A protein surface that mixes oily and charged side chains asks two things of a binder: cover the hydrophobic patch, and give the charges beside it partners to replace the water they lose. That was the problem on this largely helical site of a zincin-like metallopeptidase toxin domain-containing protein from Escherichia coli.

Target sequence: ESLPKNATLYEVYHEVIHAKQFAKIGREAYEALGRLSREEHVLNEILKSKNLFNEAEIAHAIKYVEGLREKFMMGLIN

Starting nanobody: DVQLQASGGGSVQAGGSLRLSCVASQNISDEDLLGWYRQVPGSQRERVALIIDGVTDYAGSVEGRFTISRDNAKNSIYLQMNNLKPEDSAVYYCRAYIRRWYWGQGTQVTVSS

Co-folded model of the target and the binder:
């Protein structure tokens, strides 16, 4: 996923964590995982470094994954 | 060449539990993708659970009821299946990506209502 021109710190970390996971485990393993588990991983990594983010960014990160969990339970994403 | 040997299948009543095991013939590491797929006759094998690099991944139909785990010292992965339902009846296969894809032999799980 490409970054917008004026990405926030959160947006940069989010994409970097995806890219690091991809680089570490490789394309085959990354593509075998469902979307929810990949996004849960990013949230977990952001929470390990939550002192770098303001409260609004952390709330957004949690809400984002909460929305994905709802779609997952509805069968709309893996 | 990696061989994967699955075991632990059997028959149980709905609501019961089973634990599947899969042993790899070579060393496994946290960076290897390991997991379980299942198949009912006439359908494609479907993803059940995967584990890699501390990340676990589940199909929606088993989320909250099944738990995947690994023990690298024993070259093994496990699938703890709780609150089993008749629709969980299938042949379960362990699968790995260790530089390439490998399939294990299946183990039958049968859940009666």
């Amino acid at each position: 996923e490409s970054l917008p021109k004026n990405a926030t710190l959160y947006e940069v970390y989010h994409e970097v964590i995806h890219a690091k996971q991809f680089a570490k485990i490789g394309r085959e393993a990354y593509e075998a995982l469902g979307r929810l588990s990949r996004e849960e991983h990013v949230l977990n990594e952001i929470l390990k470094s939550k002192n770098l983010f303001n409260e609004a960014e952390i709330a957004h990160a949690i809400k984002y994954v909460e929305g994905l969990r709802e779609k997952f339970m509805m069968g709309l994403i893996n | 060449d990696v061989q994967l040997q699955a075991s632990g299948g059997g028959s149980v009543q709905a609501g019961g539990s089973l634990r599947l095991s899969c042993v790899a013939s070579q060393n496994i590491s946290d960076e290897d993708l390991l997991g379980w797929y299942r198949q009912v006759p006439g359908s494609q094998r479907e993803r059940v659970a995967l584990i890699i690099d501390g990340v676990t991944d589940y199909a929606g139909s088993v989320e909250g009821r099944f738990t995947i785990s690994r023990d690298n010292a024993k070259n093994s992965i496990y699938l703890q299946m709780n609150n089993l339902k008749p629709e969980d009846s299938a042949v379960y296969y362990c699968r790995a990506y260790i530089r390439r894809w490998y399939w294990g032999q299946g183990t039958q799980v049968t859940v009666s209502s």

All structures and binding outcomes here were computed, with no experimental measurements behind them. Residues are numbered sequentially along each chain, without an antibody numbering scheme.

At the outset, the nanobody's CDR2 lay across target Ile25, Ala32 and Leu33, while its CDR3 met target Glu28. Each variant was built on the baseline, the best design up to that point, and compared with it.

## Tyr97 in CDR3

The model said that mutating tyrosine 97 to arginine greatly weakened the interface. The tyrosine had packed against target Glu28, and the variant had no reliable pose. Arginine looks like a natural partner for glutamate, but the flat aromatic ring may have mattered more than an opposite charge.

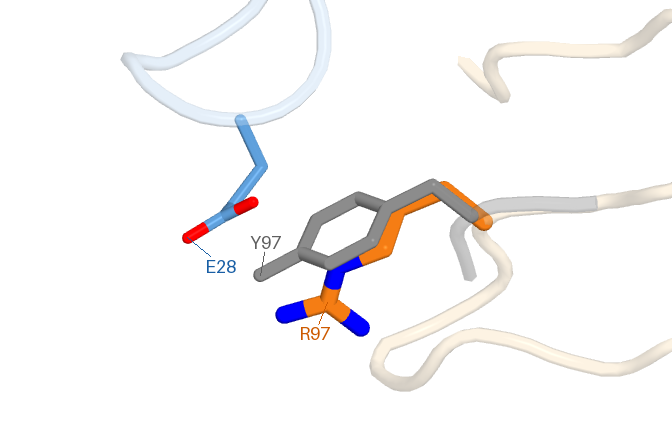
Tyrosine 97 to arginine near target Glu28, overlaid on the baseline pose, with the old side chain gray, the new one orange and target residues blue. Each close-up shows one of several predicted models, with close polar atoms joined by dashes; some don't hold up in repeat predictions, and the text doesn't count them.

## Tyr58 in CDR2

The tyrosine 58 to methionine variant was predicted to bind far less tightly than the baseline. Tyr58 had only grazed target Phe72, yet with methionine the complex could not be placed with confidence. So faint a contact does not explain the loss; the ring may have supported the nanobody's own structure.

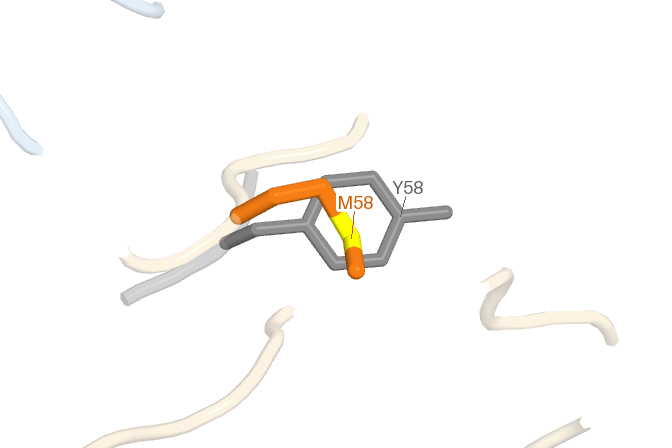
Tyrosine 58 to methionine, with no target residue close enough to draw.

## Ile52 in CDR2

Given the mutation of isoleucine 52 to valine, the variant was expected to surpass the baseline in binding. Valine kept the packing against target Ile25 and Leu33 with one carbon fewer. Elsewhere, binder Glu31 reached target Lys24 and binder Asp53 reached target Ile25, while binder Trp101 lost touch with target Ala32. The smaller side chain may have let the loop settle closer. Val52 was carried forward.

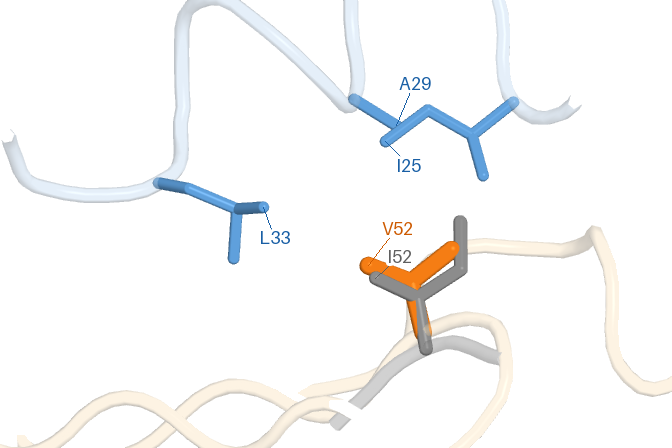
Isoleucine 52 to valine beside target Ile25, Ala29 and Leu33.

## Asp53 in CDR2

Changing aspartate 53 to tyrosine sharply weakened the modelled interface. The aspartate had formed a salt bridge with target Lys24 and packed against both it and Ile25. Tyrosine, which gave no dependable pose, removed the charge and added bulk, and either could have hurt.

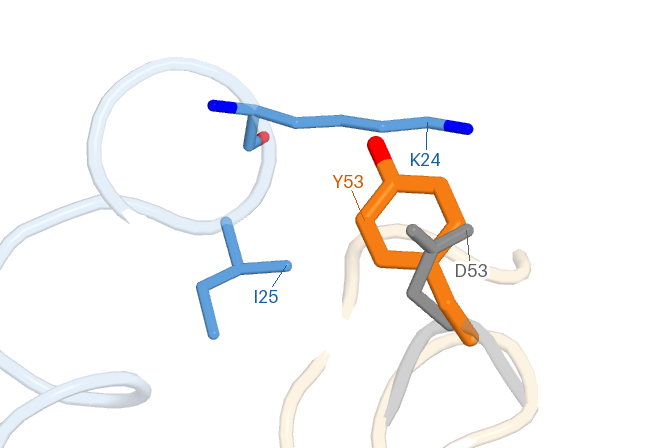
Aspartate 53 to tyrosine near target Lys24 and Ile25, overlaid on the baseline pose.

## Val55 in CDR2

The valine 55 to phenylalanine variant was predicted to bind much more loosely than the baseline. Valine had rested against target His41, whereas phenylalanine left the binding geometry uncertain. Both are hydrophobic, which suggests that the ring was too large for this spot.

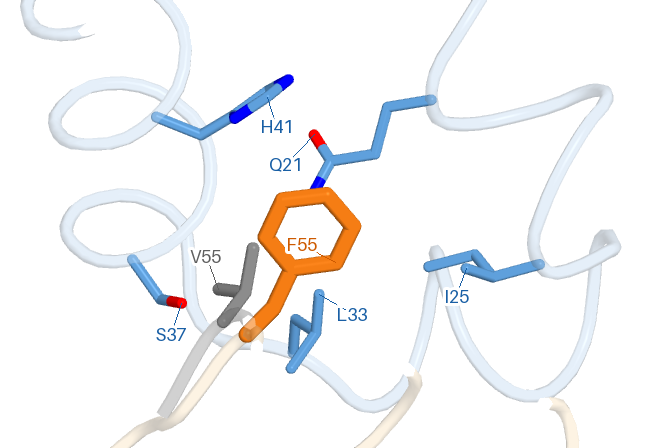
Valine 55 to phenylalanine among target Gln21, Ile25, Leu33, Ser37 and His41.

## Leu50 in CDR2

With leucine 50 changed to proline, expected binding fell far short of the baseline. Leucine had covered target Ala32 and Leu33, and no trustworthy pose emerged without it. Proline offers less hydrophobic reach and lacks a backbone NH, so it may have disturbed both the packing and the nanobody's strand.

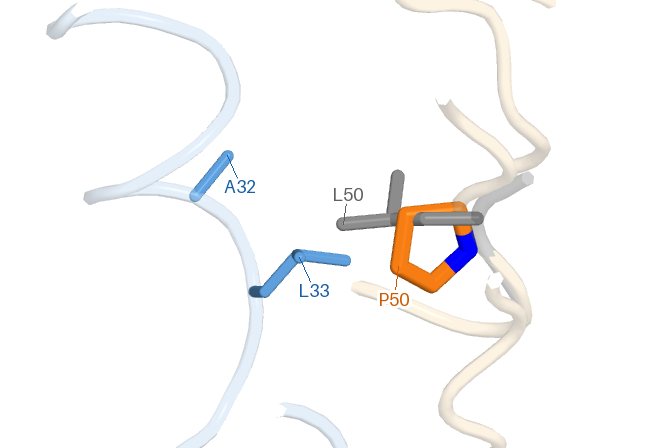
Leucine 50 to proline near target Ala32 and Leu33, overlaid on the baseline pose.

## Asp57 in CDR2

In the model, mutating aspartate 57 to serine weakened the interface severely. The aspartate had hydrogen-bonded to target Ser37 and the backbone of Gly34, while packing against target Leu33 and Ser37. The serine variant found no convincing position. Its short, neutral hydroxyl probably could not bridge the groups that a carboxylate had.

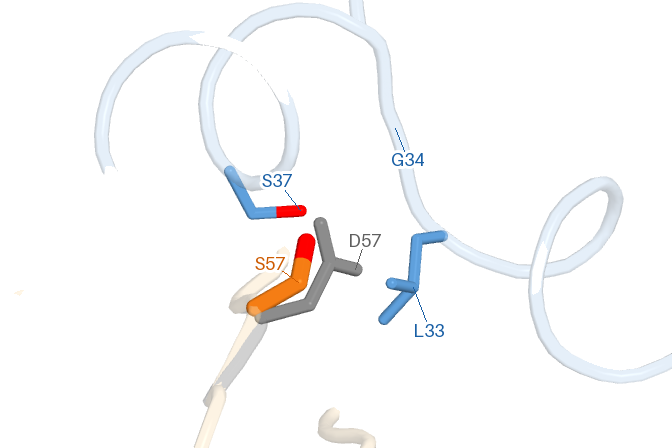
Aspartate 57 to serine near target Leu33, Gly34 and Ser37, overlaid on the baseline pose.

## Asp53 again

The aspartate 53 to asparagine variant was computed to bind far less tightly than the baseline. The salt bridge to target Lys24 was no longer possible, and the pose became unreliable. Asparagine is nearly the same size and shape as aspartate, so this points more directly to charge than the tyrosine did.

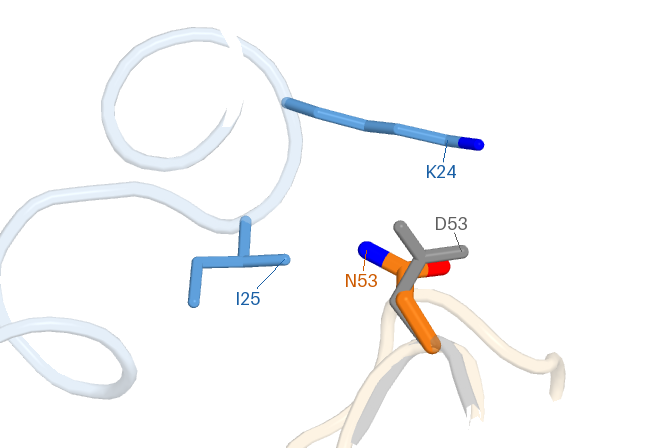
Aspartate 53 to asparagine near target Lys24 and Ile25, overlaid on the baseline pose.

## Leu33 in CDR1

Given the mutation of the nanobody's leucine 33 to phenylalanine, the variant was expected to trail the baseline badly. The leucine had sat against target Ala29, and the model could not settle on a pose for its replacement. Alanine lets a partner approach the helix closely, perhaps too closely to accommodate a rigid ring.

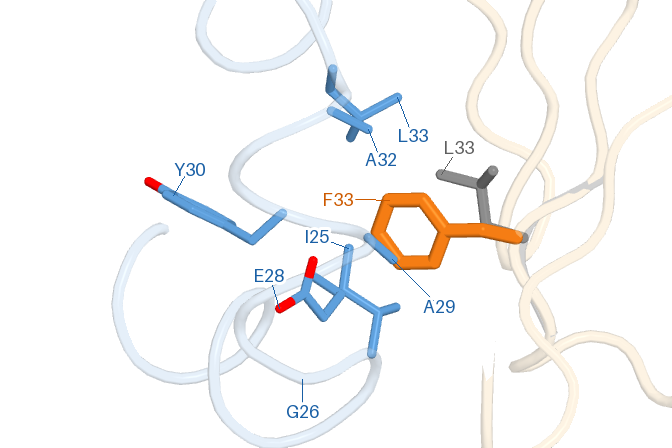
Binder leucine 33 to phenylalanine near target Ile25, Glu28, Ala29 and Ala32, overlaid on the baseline pose.

## Leu50 again

The model indicated that changing leucine 50 to lysine greatly weakened the interface. Leucine's packing on target Ala32 and Leu33 gave way to an uncertain complex. Lysine would bring a charge to a nonpolar patch, and together with the proline result, this suggests a need for a full-sized hydrophobic side chain.

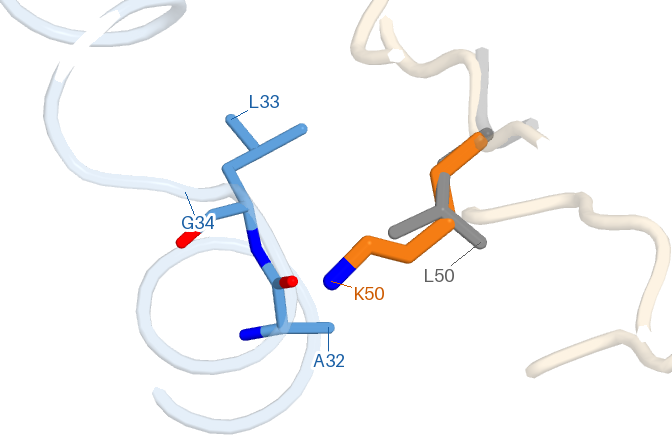
Leucine 50 to lysine near target Ala32, Leu33 and Gly34, overlaid on the baseline pose.

## Val55 again

The valine 55 to lysine variant was predicted to bind far more weakly than the baseline. Valine had tucked against target His41, but lysine yielded no credible pose. Like phenylalanine, it is much longer than valine and unbranched at the beta carbon, so shape may explain both outcomes.

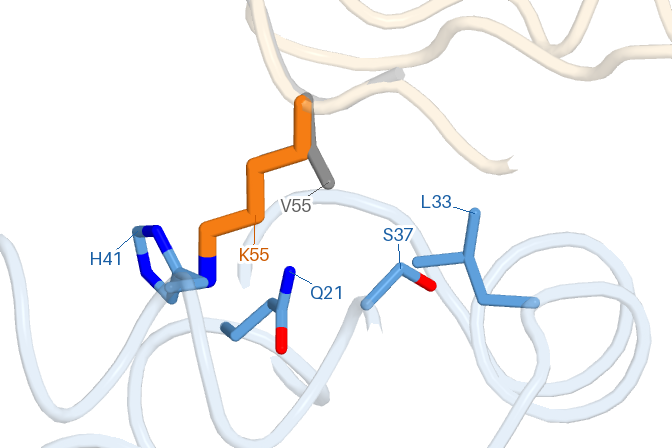
Valine 55 to lysine near target Gln21, Leu33, Ser37 and His41, overlaid on the baseline pose.

## Back to Asp53

With aspartate 53 mutated to glutamate, the variant was expected to fall short of the baseline in binding. Glutamate still packed against target Lys24 and Ile25, but the salt bridge disappeared. Keeping the charge did less damage than either neutral replacement, though the extra methylene apparently put the carboxylate out of position.

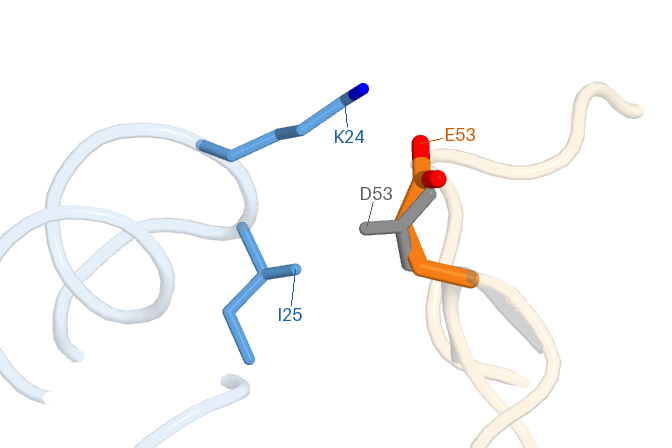
Aspartate 53 to glutamate beside target Lys24 and Ile25.

## Tyr97 again

Mutating tyrosine 97 to isoleucine left the modelled interface much weaker. The ring had lain against target Glu28, and the isoleucine variant could not be positioned reliably. Neither a charged nor an aliphatic side chain had replaced tyrosine, hinting that its broad face or its hydroxyl mattered.

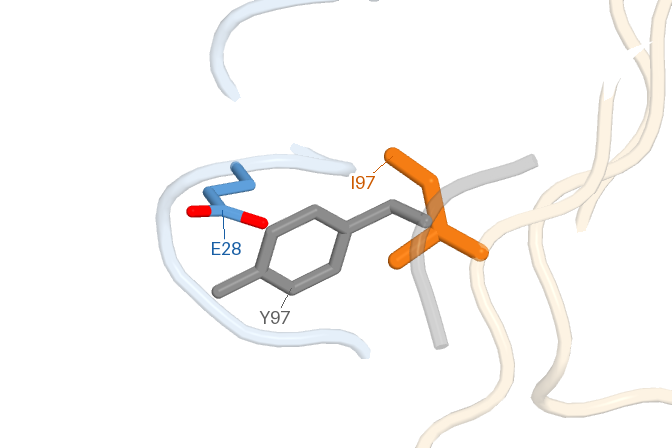
Tyrosine 97 to isoleucine beside target Glu28.

## Trp101 in CDR3

The tryptophan 101 to arginine variant was predicted to bind far less well than the baseline. Tryptophan had donated a hydrogen bond to target Glu28, while arginine produced no stable picture of the complex. Arginine is also a donor, but its flexible chain may have been a poor substitute for a rigid indole.

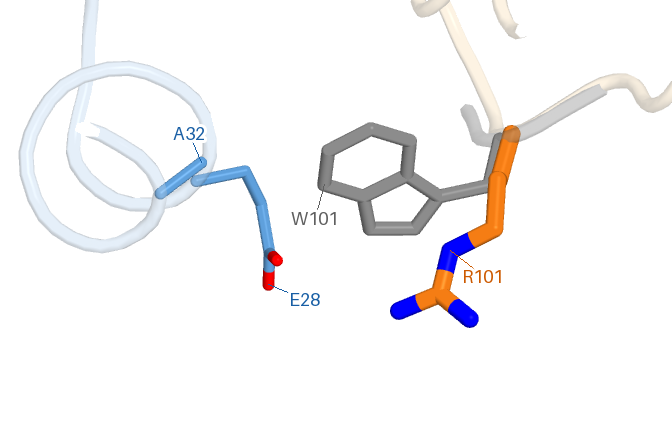
Tryptophan 101 to arginine near target Glu28 and Ala32, overlaid on the baseline pose.

## Trp101 again

Given the change of tryptophan 101 to asparagine, expected binding dropped far below the baseline. With the indole's hydrogen bond to target Glu28 removed, the pose was again in doubt. Asparagine has an NH donor too, but probably lacked the reach and bulk to stand in.

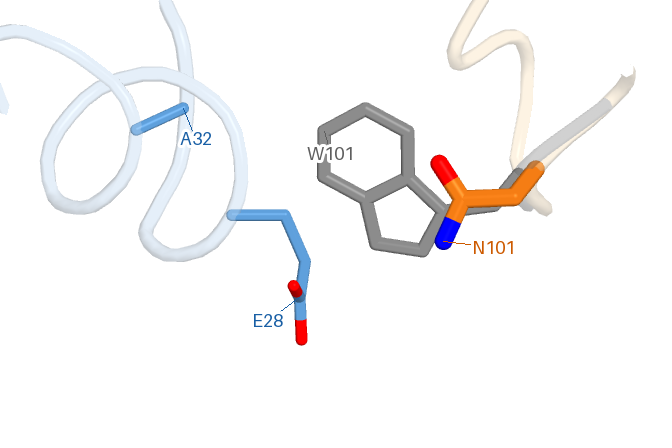
Tryptophan 101 to asparagine near target Glu28 and Ala32, overlaid on the baseline pose.

## Glu31 in CDR1

According to the model, mutating glutamate 31 to methionine weakened the interface substantially. The glutamate had touched target Lys24, and methionine gave no dependable pose. Losing a negative charge near the lysine may have contributed, but there had been no salt bridge, and the contact alone does not explain so large an effect.

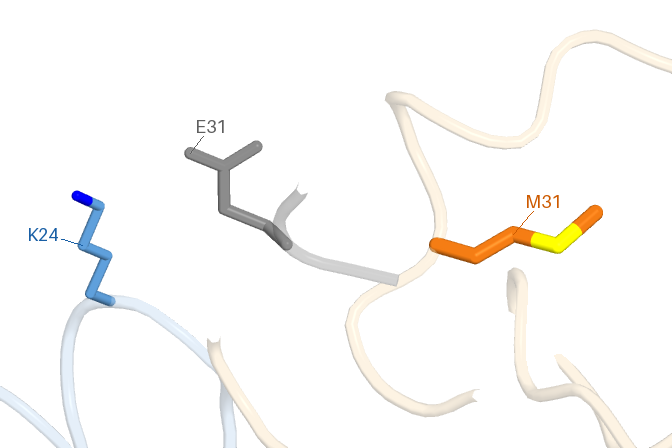
Glutamate 31 to methionine near target Lys24, overlaid on the baseline pose.

## Back to Val55

The valine 55 to threonine variant was predicted to bind more tightly than the baseline. Where valine had touched target His41, threonine hydrogen-bonded to target Gln21 and packed against target Leu33 and Ser37. Unlike phenylalanine and lysine, it keeps valine's compact, branched shape, swapping a methyl for a hydroxyl. That likely suited a spot where polar and oily residues meet. Thr55 joined Val52 in the baseline.

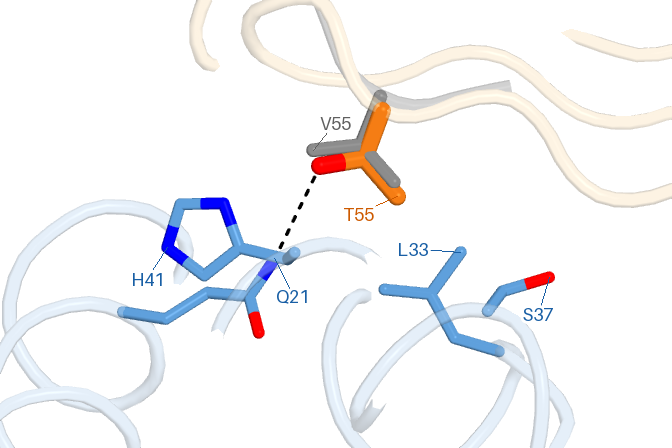
Valine 55 to threonine among target Gln21, Leu33, Ser37 and His41.

## Thr56 in CDR2

With threonine 56 mutated to isoleucine, the variant was expected to outdo the baseline in binding. Both side chains merely brushed target Ser37, so local contacts do not explain the gain. Binder Trp101 did regain its packing on target Ala32, which may reflect a small shift in how the nanobody sat. Ile56 was kept.

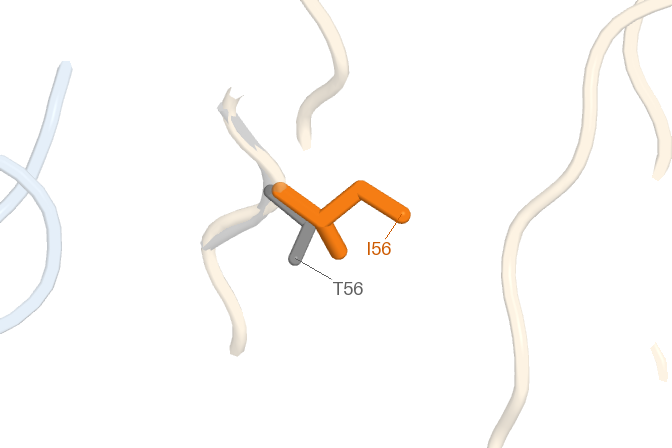
Threonine 56 to isoleucine, with no target residue close enough to draw.

## Back to Trp101

The model said that changing tryptophan 101 to phenylalanine weakened the interface. Phenylalanine still packed against target Glu28, but lost the hydrogen bond to it and the contact with target Ala32. The penalty was milder than arginine or asparagine had incurred on an earlier baseline, suggesting that an aromatic ring did part of the job and the indole's NH and size did the rest.

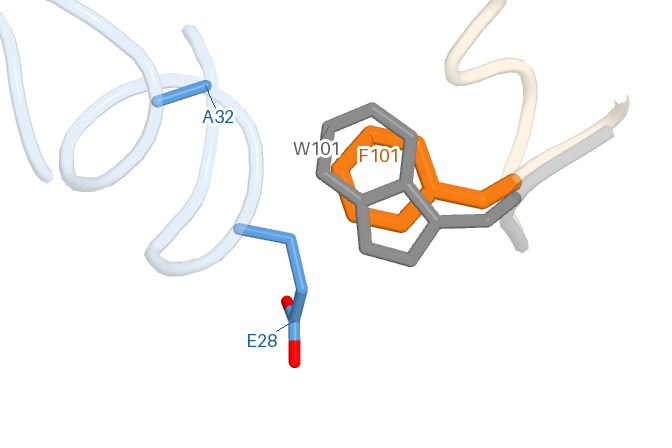
Tryptophan 101 to phenylalanine beside target Glu28 and Ala32.

## What this target wants

The best design combined isoleucine 52 to valine, valine 55 to threonine and threonine 56 to isoleucine. It was predicted to bind far better than the starting nanobody, with a confidently modelled interface.

Final nanobody: DVQLQASGGGSVQAGGSLRLSCVASQNISDEDLLGWYRQVPGSQRERVALIVDGTIDYAGSVEGRFTISRDNAKNSIYLQMNNLKPEDSAVYYCRAYIRRWYWGQGTQVTVSS

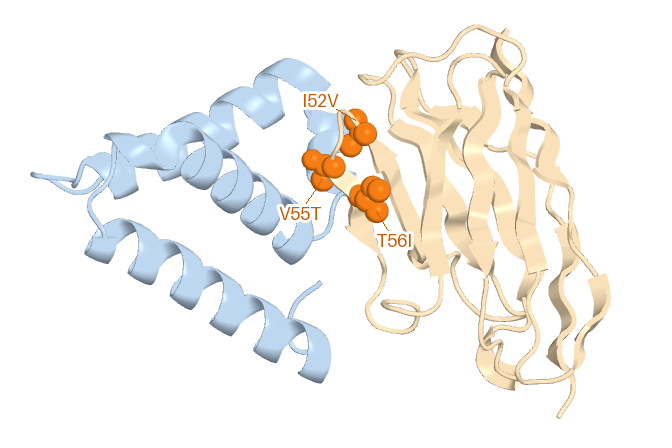
The final complex, with the target pale blue, the nanobody pale orange and the side chains that differ from the start as orange spheres.

The predictions favored modest aliphatic side chains over the hydrophobic patch: binder Leu33 on target Ala29, binder Leu50 on target Ala32 and Leu33, and binder Val52 on target Ile25 and Leu33. Around it they favored short, precisely placed polar groups, with binder Asp53 pairing with target Lys24, Thr55 with target Gln21, and Asp57 with target Gly34 and Ser37. Target Glu28 was best served by the aromatic rings of binder Tyr97 and Trp101, the latter adding a hydrogen bond. Away from the main contacts, Glu31, Ile56 and Tyr58 were preferred in the binder, for less clear reasons.

The predictions argued against bulkier side chains at binder positions 33 and 55, proline or lysine at 50, neutralizing or lengthening Asp53, shortening Asp57, and trading the CDR3 rings for arginine in pursuit of target Glu28.